# Nanobody mutations against an Actinomycetes RBD-like domain-containing protein

The target is an RBD-like domain-containing protein from Actinomycetes.

Target sequence: MDNVNEHAGEESTSLAATVEQIRKANYPDLDQTLVAQILEIQRRFSEDRAEARKRTEQLINQWVAADMKDRG

Starting nanobody, numbered sequentially along the chain: AVQLQASGGGFVQPGGSLRLSCAASGFTSIKKVMGWFRQAPGKEREFVSYIALLSGITYYADSVKGRFTISRDNSKNTVYLQMNSLRAEDTATYYCAKLKYPLLGEAEVEVDYWGQGTQVTVSS

Every structure and binding outcome here comes from prediction rather than measurement.

## 1. P102I

The model says P102I strengthens the interface. In the binder's CDR3, Pro102 rests against the target's helical Thr33 and Ala36. Isoleucine keeps the Ala36 contact and makes a backbone hydrogen bond to target Gln32, plausibly because replacing proline frees the main chain and restores its amide hydrogen. This mutant becomes the best design so far.

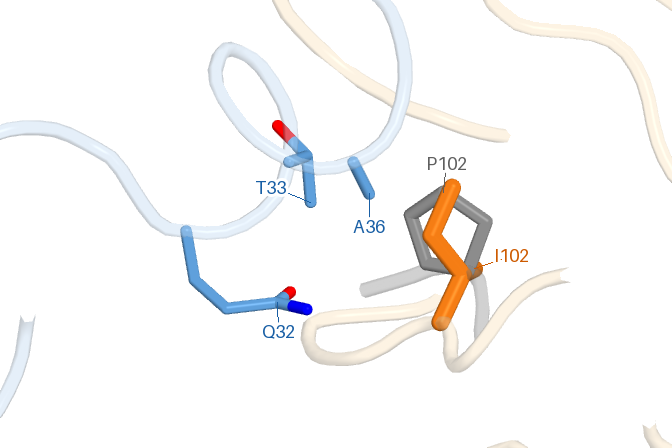
P102I beside target Gln32, Thr33 and Ala36, with the old side chain gray, the new one orange and target residues blue. In every panel, a dashed line is a polar contact in that particular model; the text goes by what most predictions agree on, which may be fewer bonds.

## 2. L54Y+I57T

L54Y+I57T yields a binder predicted to grip far less firmly than the best design so far. In CDR2, Leu54 sits against target Leu59, Gln62 and Trp63, and Ile57 against target Gln37, Glu40 and Ile41. The mutant cannot be placed reliably. Tyrosine may be too bulky, or threonine too small and polar, but the effects cannot be separated. Neither is kept.

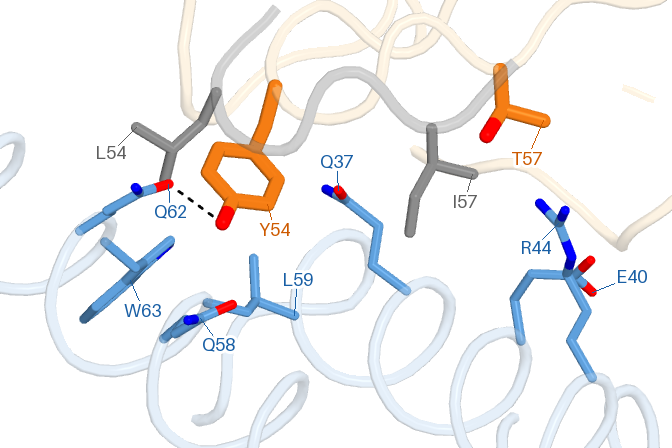
L54Y+I57T with target Gln37, Glu40, Leu59, Gln62 and Trp63.

## 3. S29H+E106F

The modelled complex bearing S29H+E106F is likely looser than that of the best design so far. In CDR1, histidine loses Ser29's hydrogen bond to target Asp70, and neighbouring Ile30 comes off target Ala66. In CDR3, Phe106 reaches target Thr13, where glutamate had no stable partner. That new contact apparently does not cover the losses, and both mutations are dropped.

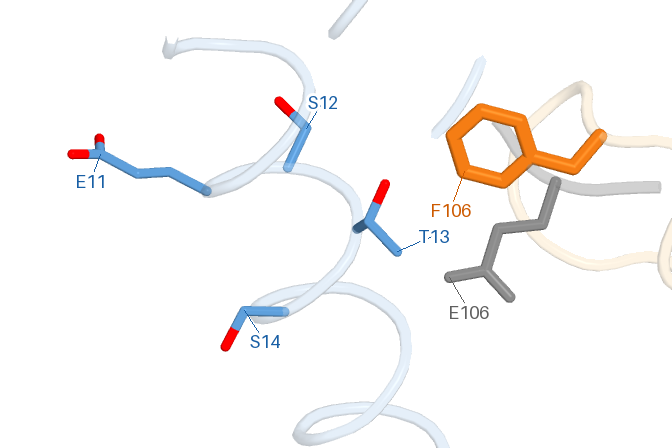
E106F with target Glu11, Ser12, Thr13 and Ser14.

## 4. S29M

Relative to the best design so far, S29M makes the predicted interaction weaker. The hydrogen bond to target Asp70 disappears again, along with binder Ile30's contact with target Ala66, and methionine finds no lasting partner. Here position 29 alone is responsible, which suggests that a small hydroxyl suits the carboxylate and helps seat the loop. Ser29 stays.

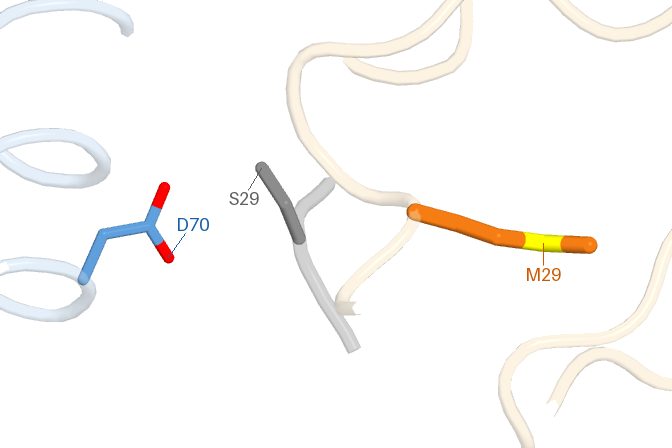
S29M with target Asp70.

## 5. K31L+I57V

With K31L+I57V, predicted binding weakens sharply. Lys31 in CDR1 lies along target Trp63 and Ala66 and forms salt bridges with Asp67 and Asp70. Leucine cannot supply that charge, while valine shortens the side chain facing target Gln37, Glu40 and Ile41. I suspect the lost charge, but with two mutations and no trustworthy pose, that is only an inference. Both are set aside.

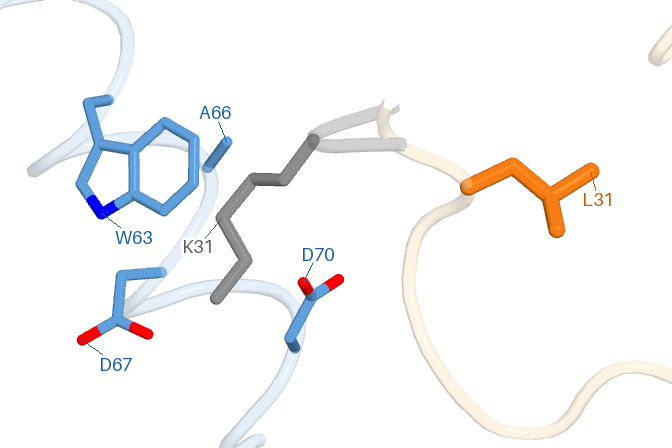
K31L, laid onto the earlier design's pose, with target Trp63, Ala66, Asp67 and Asp70.

## 6. I57H

The model says I57H weakens the interface. Binder Ile57 fits against a helical surface made by target Gln37, Glu40 and Ile41, whereas histidine only grazes Glu40 and Arg44. A flat, polar ring seems a poor substitute for a branched hydrocarbon on this patch, so Ile57 remains.

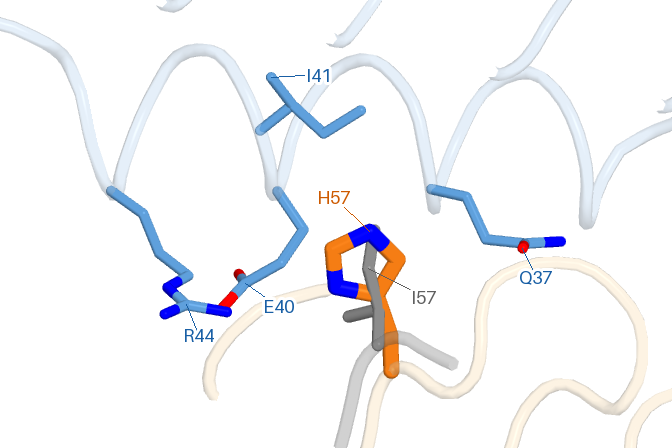
I57H with target Gln37, Glu40, Ile41 and Arg44.

## 7. S29M+I57E

S29M+I57E yields a binder expected to hold the target far less firmly than the best design so far. No dependable bound arrangement emerges. S29M is already costly alone, and the larger drop suggests that I57E adds to the damage, perhaps by replacing hydrophobic packing with a negative charge beside target Glu40. Neither is carried forward.

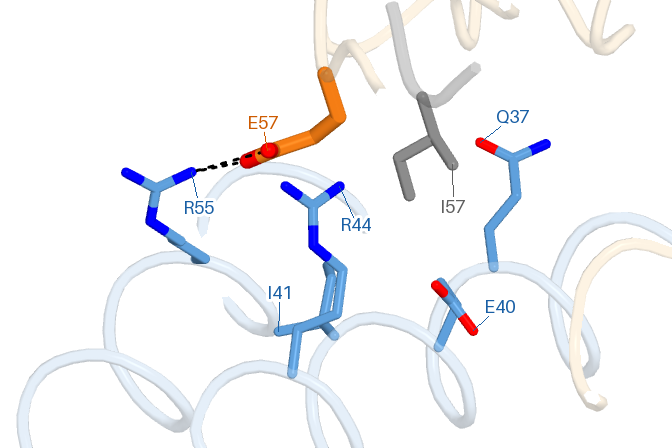
I57E with target Gln37, Glu40, Ile41, Arg44 and Arg55.

## 8. S29Y+K31R

The computed complex with S29Y+K31R is likely looser than that of the best design so far. Binder Arg31 preserves the salt bridges to target Asp67 and Asp70 and most of lysine's packing. Tyr29 loses the hydrogen bond to Asp70, and binder Ile30 again leaves target Ala66. The resemblance to S29M points toward position 29, although arginine is not tested alone. Both are dropped.

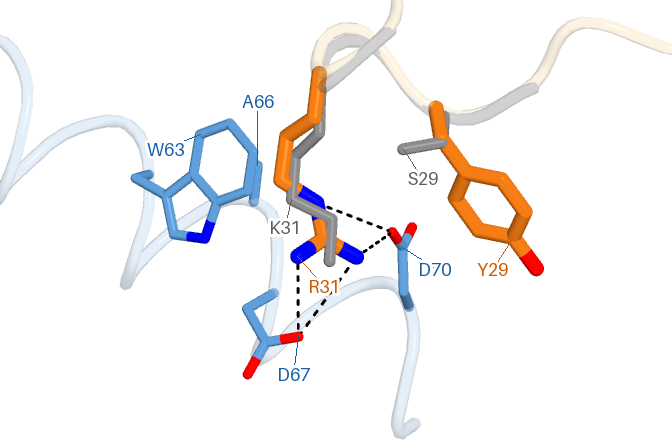
S29Y+K31R with target Trp63, Ala66, Asp67 and Asp70.

## 9. K31A+I102E

Relative to the best design so far, K31A+I102E makes the predicted interaction much weaker. Alanine cannot reproduce binder Lys31's salt bridges or its reach along target Trp63, and glutamate introduces a charge where binder Ile102 meets target Ala36. Either could hurt, and the pose is too uncertain to say more. The pair is discarded.

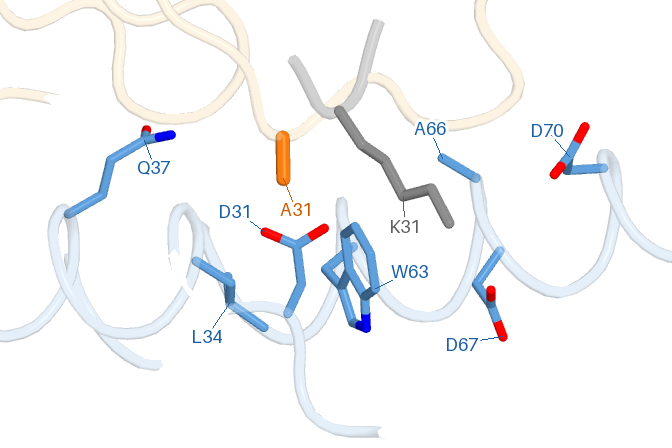
K31A with target residues including Trp63, Ala66, Asp67 and Asp70.

## 10. T58Q+G105Q

With T58Q+G105Q, predicted binding improves. In CDR2, Gln58 keeps threonine's backbone hydrogen bond to target Arg44. In CDR3, Gln105 settles against target Ala16, where glycine had no steady contact. Binder Tyr101 gains a hydrogen bond to target Glu20, and binder Glu106 meets target Ala17.

These gains seem to outweigh the release of target Ala66 and Ala36 by binder Ile30 and Ile102, respectively. Both mutations join P102I in the best design so far.

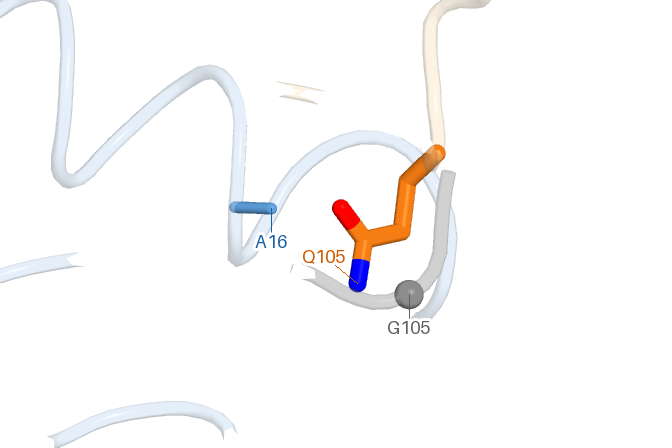
G105Q with target Ala16, the old binder laid onto the new pose.

## 11. Q105G

The model says Q105G weakens the interface. Glycine gives up target Ala16 and merely brushes Thr13. Binder Tyr101 loses its hydrogen bond to target Glu20, while binder Leu103 and Glu106 leave Glu20 and Ala17. Renewed packing on target Leu59 and Ala36 apparently does not compensate. Because T58Q remains, this reversion isolates a benefit of Gln105 in this background, and glutamine is retained.

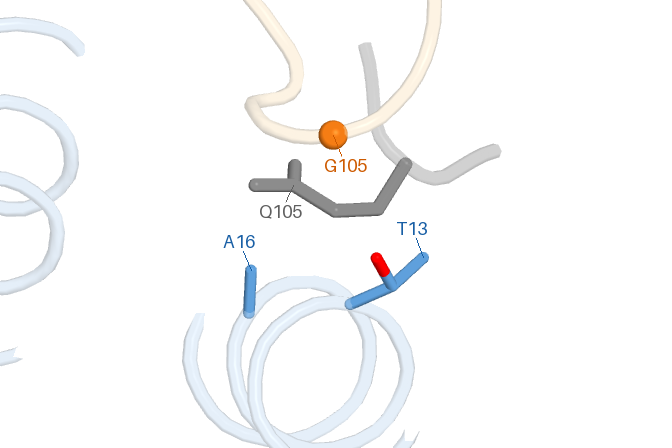
Q105G with target Thr13 and Ala16.

## 12. L54W+Q105F

L54W+Q105F yields a binder predicted to grip much less firmly than the best design so far. Large aromatics replace binder Leu54, which touches target Gln62 and Trp63, and binder Gln105, which touches target Ala16. Crowding at position 54 would also fit the L54Y+I57T result, but neither mutant isolates that position or docks convincingly. Neither mutation is kept.

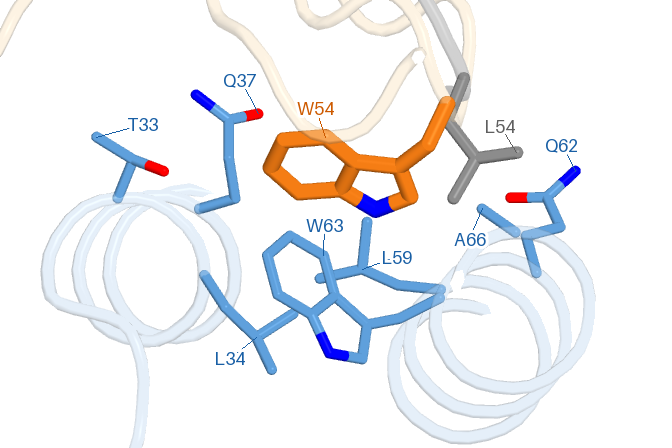
L54W with target residues including Leu59, Gln62 and Trp63.

## 13. K31I+Y59Q

The modelled complex bearing K31I+Y59Q is likely far looser than that of the best design so far. Isoleucine removes the charge paired with target Asp67 and Asp70, and glutamine removes a CDR2 ring that rests on target Glu40. The new contacts cannot be read reliably, and the pair is dropped. Every neutral replacement of binder Lys31 has accompanied a large decline, though always alongside another mutation.

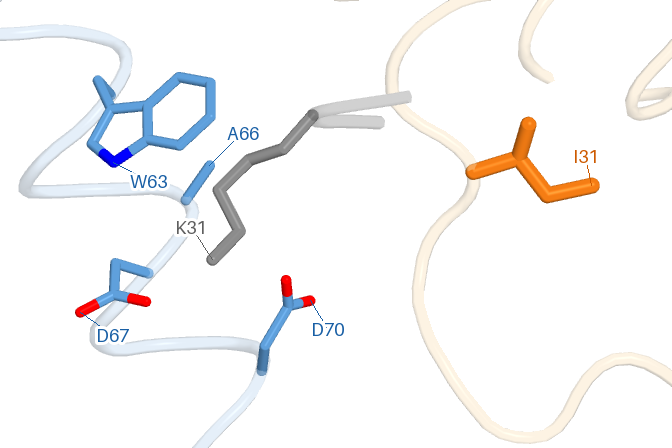
K31I, laid onto the earlier design's pose, with target Trp63, Ala66, Asp67 and Asp70.

## 14. Y101G

Relative to the best design so far, Y101G makes the computed interaction far weaker. Tyr101 in CDR3 lies against target Glu20 and Gln32 and hydrogen-bonds to Glu20. Glycine only skims Gln32 and Thr33, and binder Leu103 and Glu106 lose their hold on target Glu20 and Ala17. The tyrosine probably braces the loop as well as making its own contacts, so it stays.

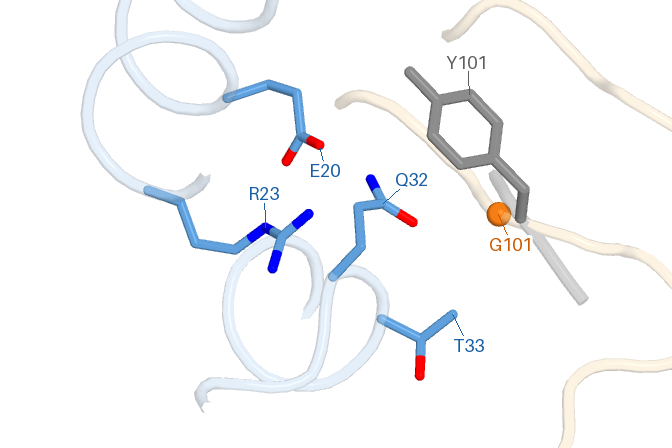
Y101G with target Glu20, Arg23, Gln32 and Thr33.

## 15. L104A+Q105G

With L104A+Q105G, predicted binding improves. Leu104 in CDR3 has no stable target contact, but alanine tucks against target Leu39 and Glu40. Gly105 trades glutamine's contact with target Ala16 for a backbone hydrogen bond to Glu40. Binder Ile30, Leu54 and Ile102 regain target Ala66, Leu59 and Ala36, respectively, while the Glu20 and Ala17 contacts lost with Q105G alone are lost again.

Since Q105G by itself is unfavorable, L104A makes the difference, perhaps because two small neighbours let the loop approach the helix closely. Both are carried forward.

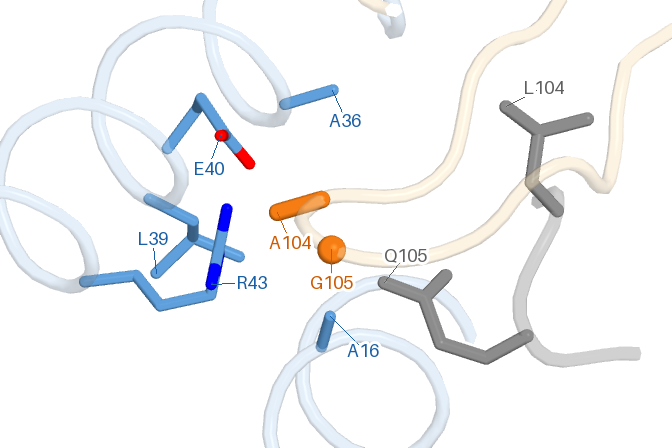
L104A+Q105G with target Ala16, Ala36, Leu39, Glu40 and Arg43, the old binder laid onto the new pose.

## 16. S55H+E106S

The model says S55H+E106S weakens the interface. In CDR2, histidine exchanges Ser55's hydrogen bond to target Gln37 for packing against target Gln58 and Leu59. Binder Glu106 now hydrogen-bonds to Ser12 and Ser14 in a target loop, whereas the shorter serine scarcely reaches Thr13. Binder Ile30 also leaves target Ala66. Lost hydrogen bonds at either site could explain the decline, and neither mutation is kept.

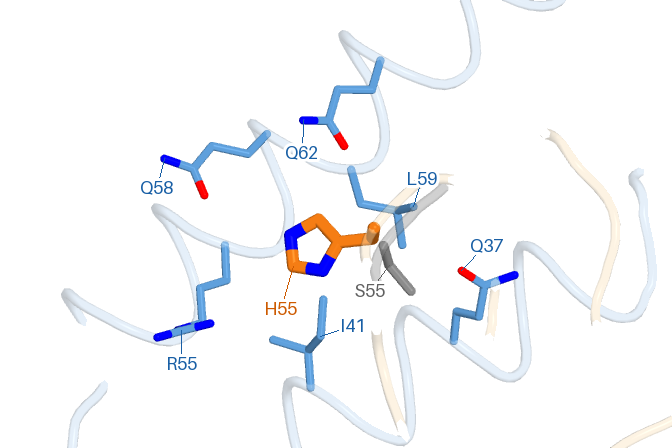
S55H with target residues including Gln37, Gln58 and Leu59.

## The best design and what this target wants

Mutant 15 is the best overall. It differs from the start by T58Q+P102I+L104A and is predicted to bind far better, with a confidently modelled interface.

Final sequence: AVQLQASGGGFVQPGGSLRLSCAASGFTSIKKVMGWFRQAPGKEREFVSYIALLSGIQYYADSVKGRFTISRDNSKNTVYLQMNSLRAEDTATYYCAKLKYILAGEAEVEVDYWGQGTQVTVSS

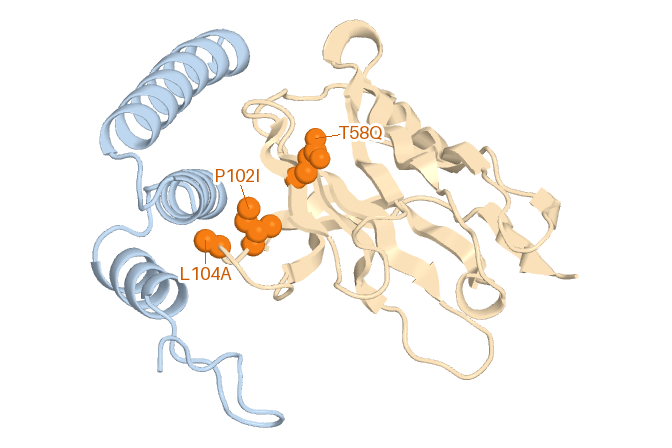
The whole final complex, with the target pale blue, the binder pale orange and the side chains changed by T58Q+P102I+L104A as orange spheres.

In CDR1, the predictions favor a small hydrogen-bonding Ser29 and a long, positive Lys31 facing the target's acidic Asp67 and Asp70 patch. In CDR2, they favor medium aliphatic side chains, Leu54 against target Leu59 and Trp63 and Ile57 against target Ile41. Ser55 adds a hydrogen bond to target Gln37. Binder position 58 meets target Arg44 through its backbone, and no side-chain preference is established there.

In CDR3, they favor aromatic Tyr101 between target Glu20 and Gln32, isoleucine over proline at 102, and the small Ala104 and Gly105 against target Leu39 and Glu40, with Glu106 reaching the target's loop serines. Position 105 depends on its neighbour, since glutamine beats glycine when 104 is leucine.

The clearest things to avoid are enlarging binder Ser29, putting a polar ring at 57 and stripping the side chain from Tyr101. On the less direct evidence of paired mutations, the predictions also argue against neutralizing position 31, placing aromatics at 54 and adding negative charge at 57 or 102.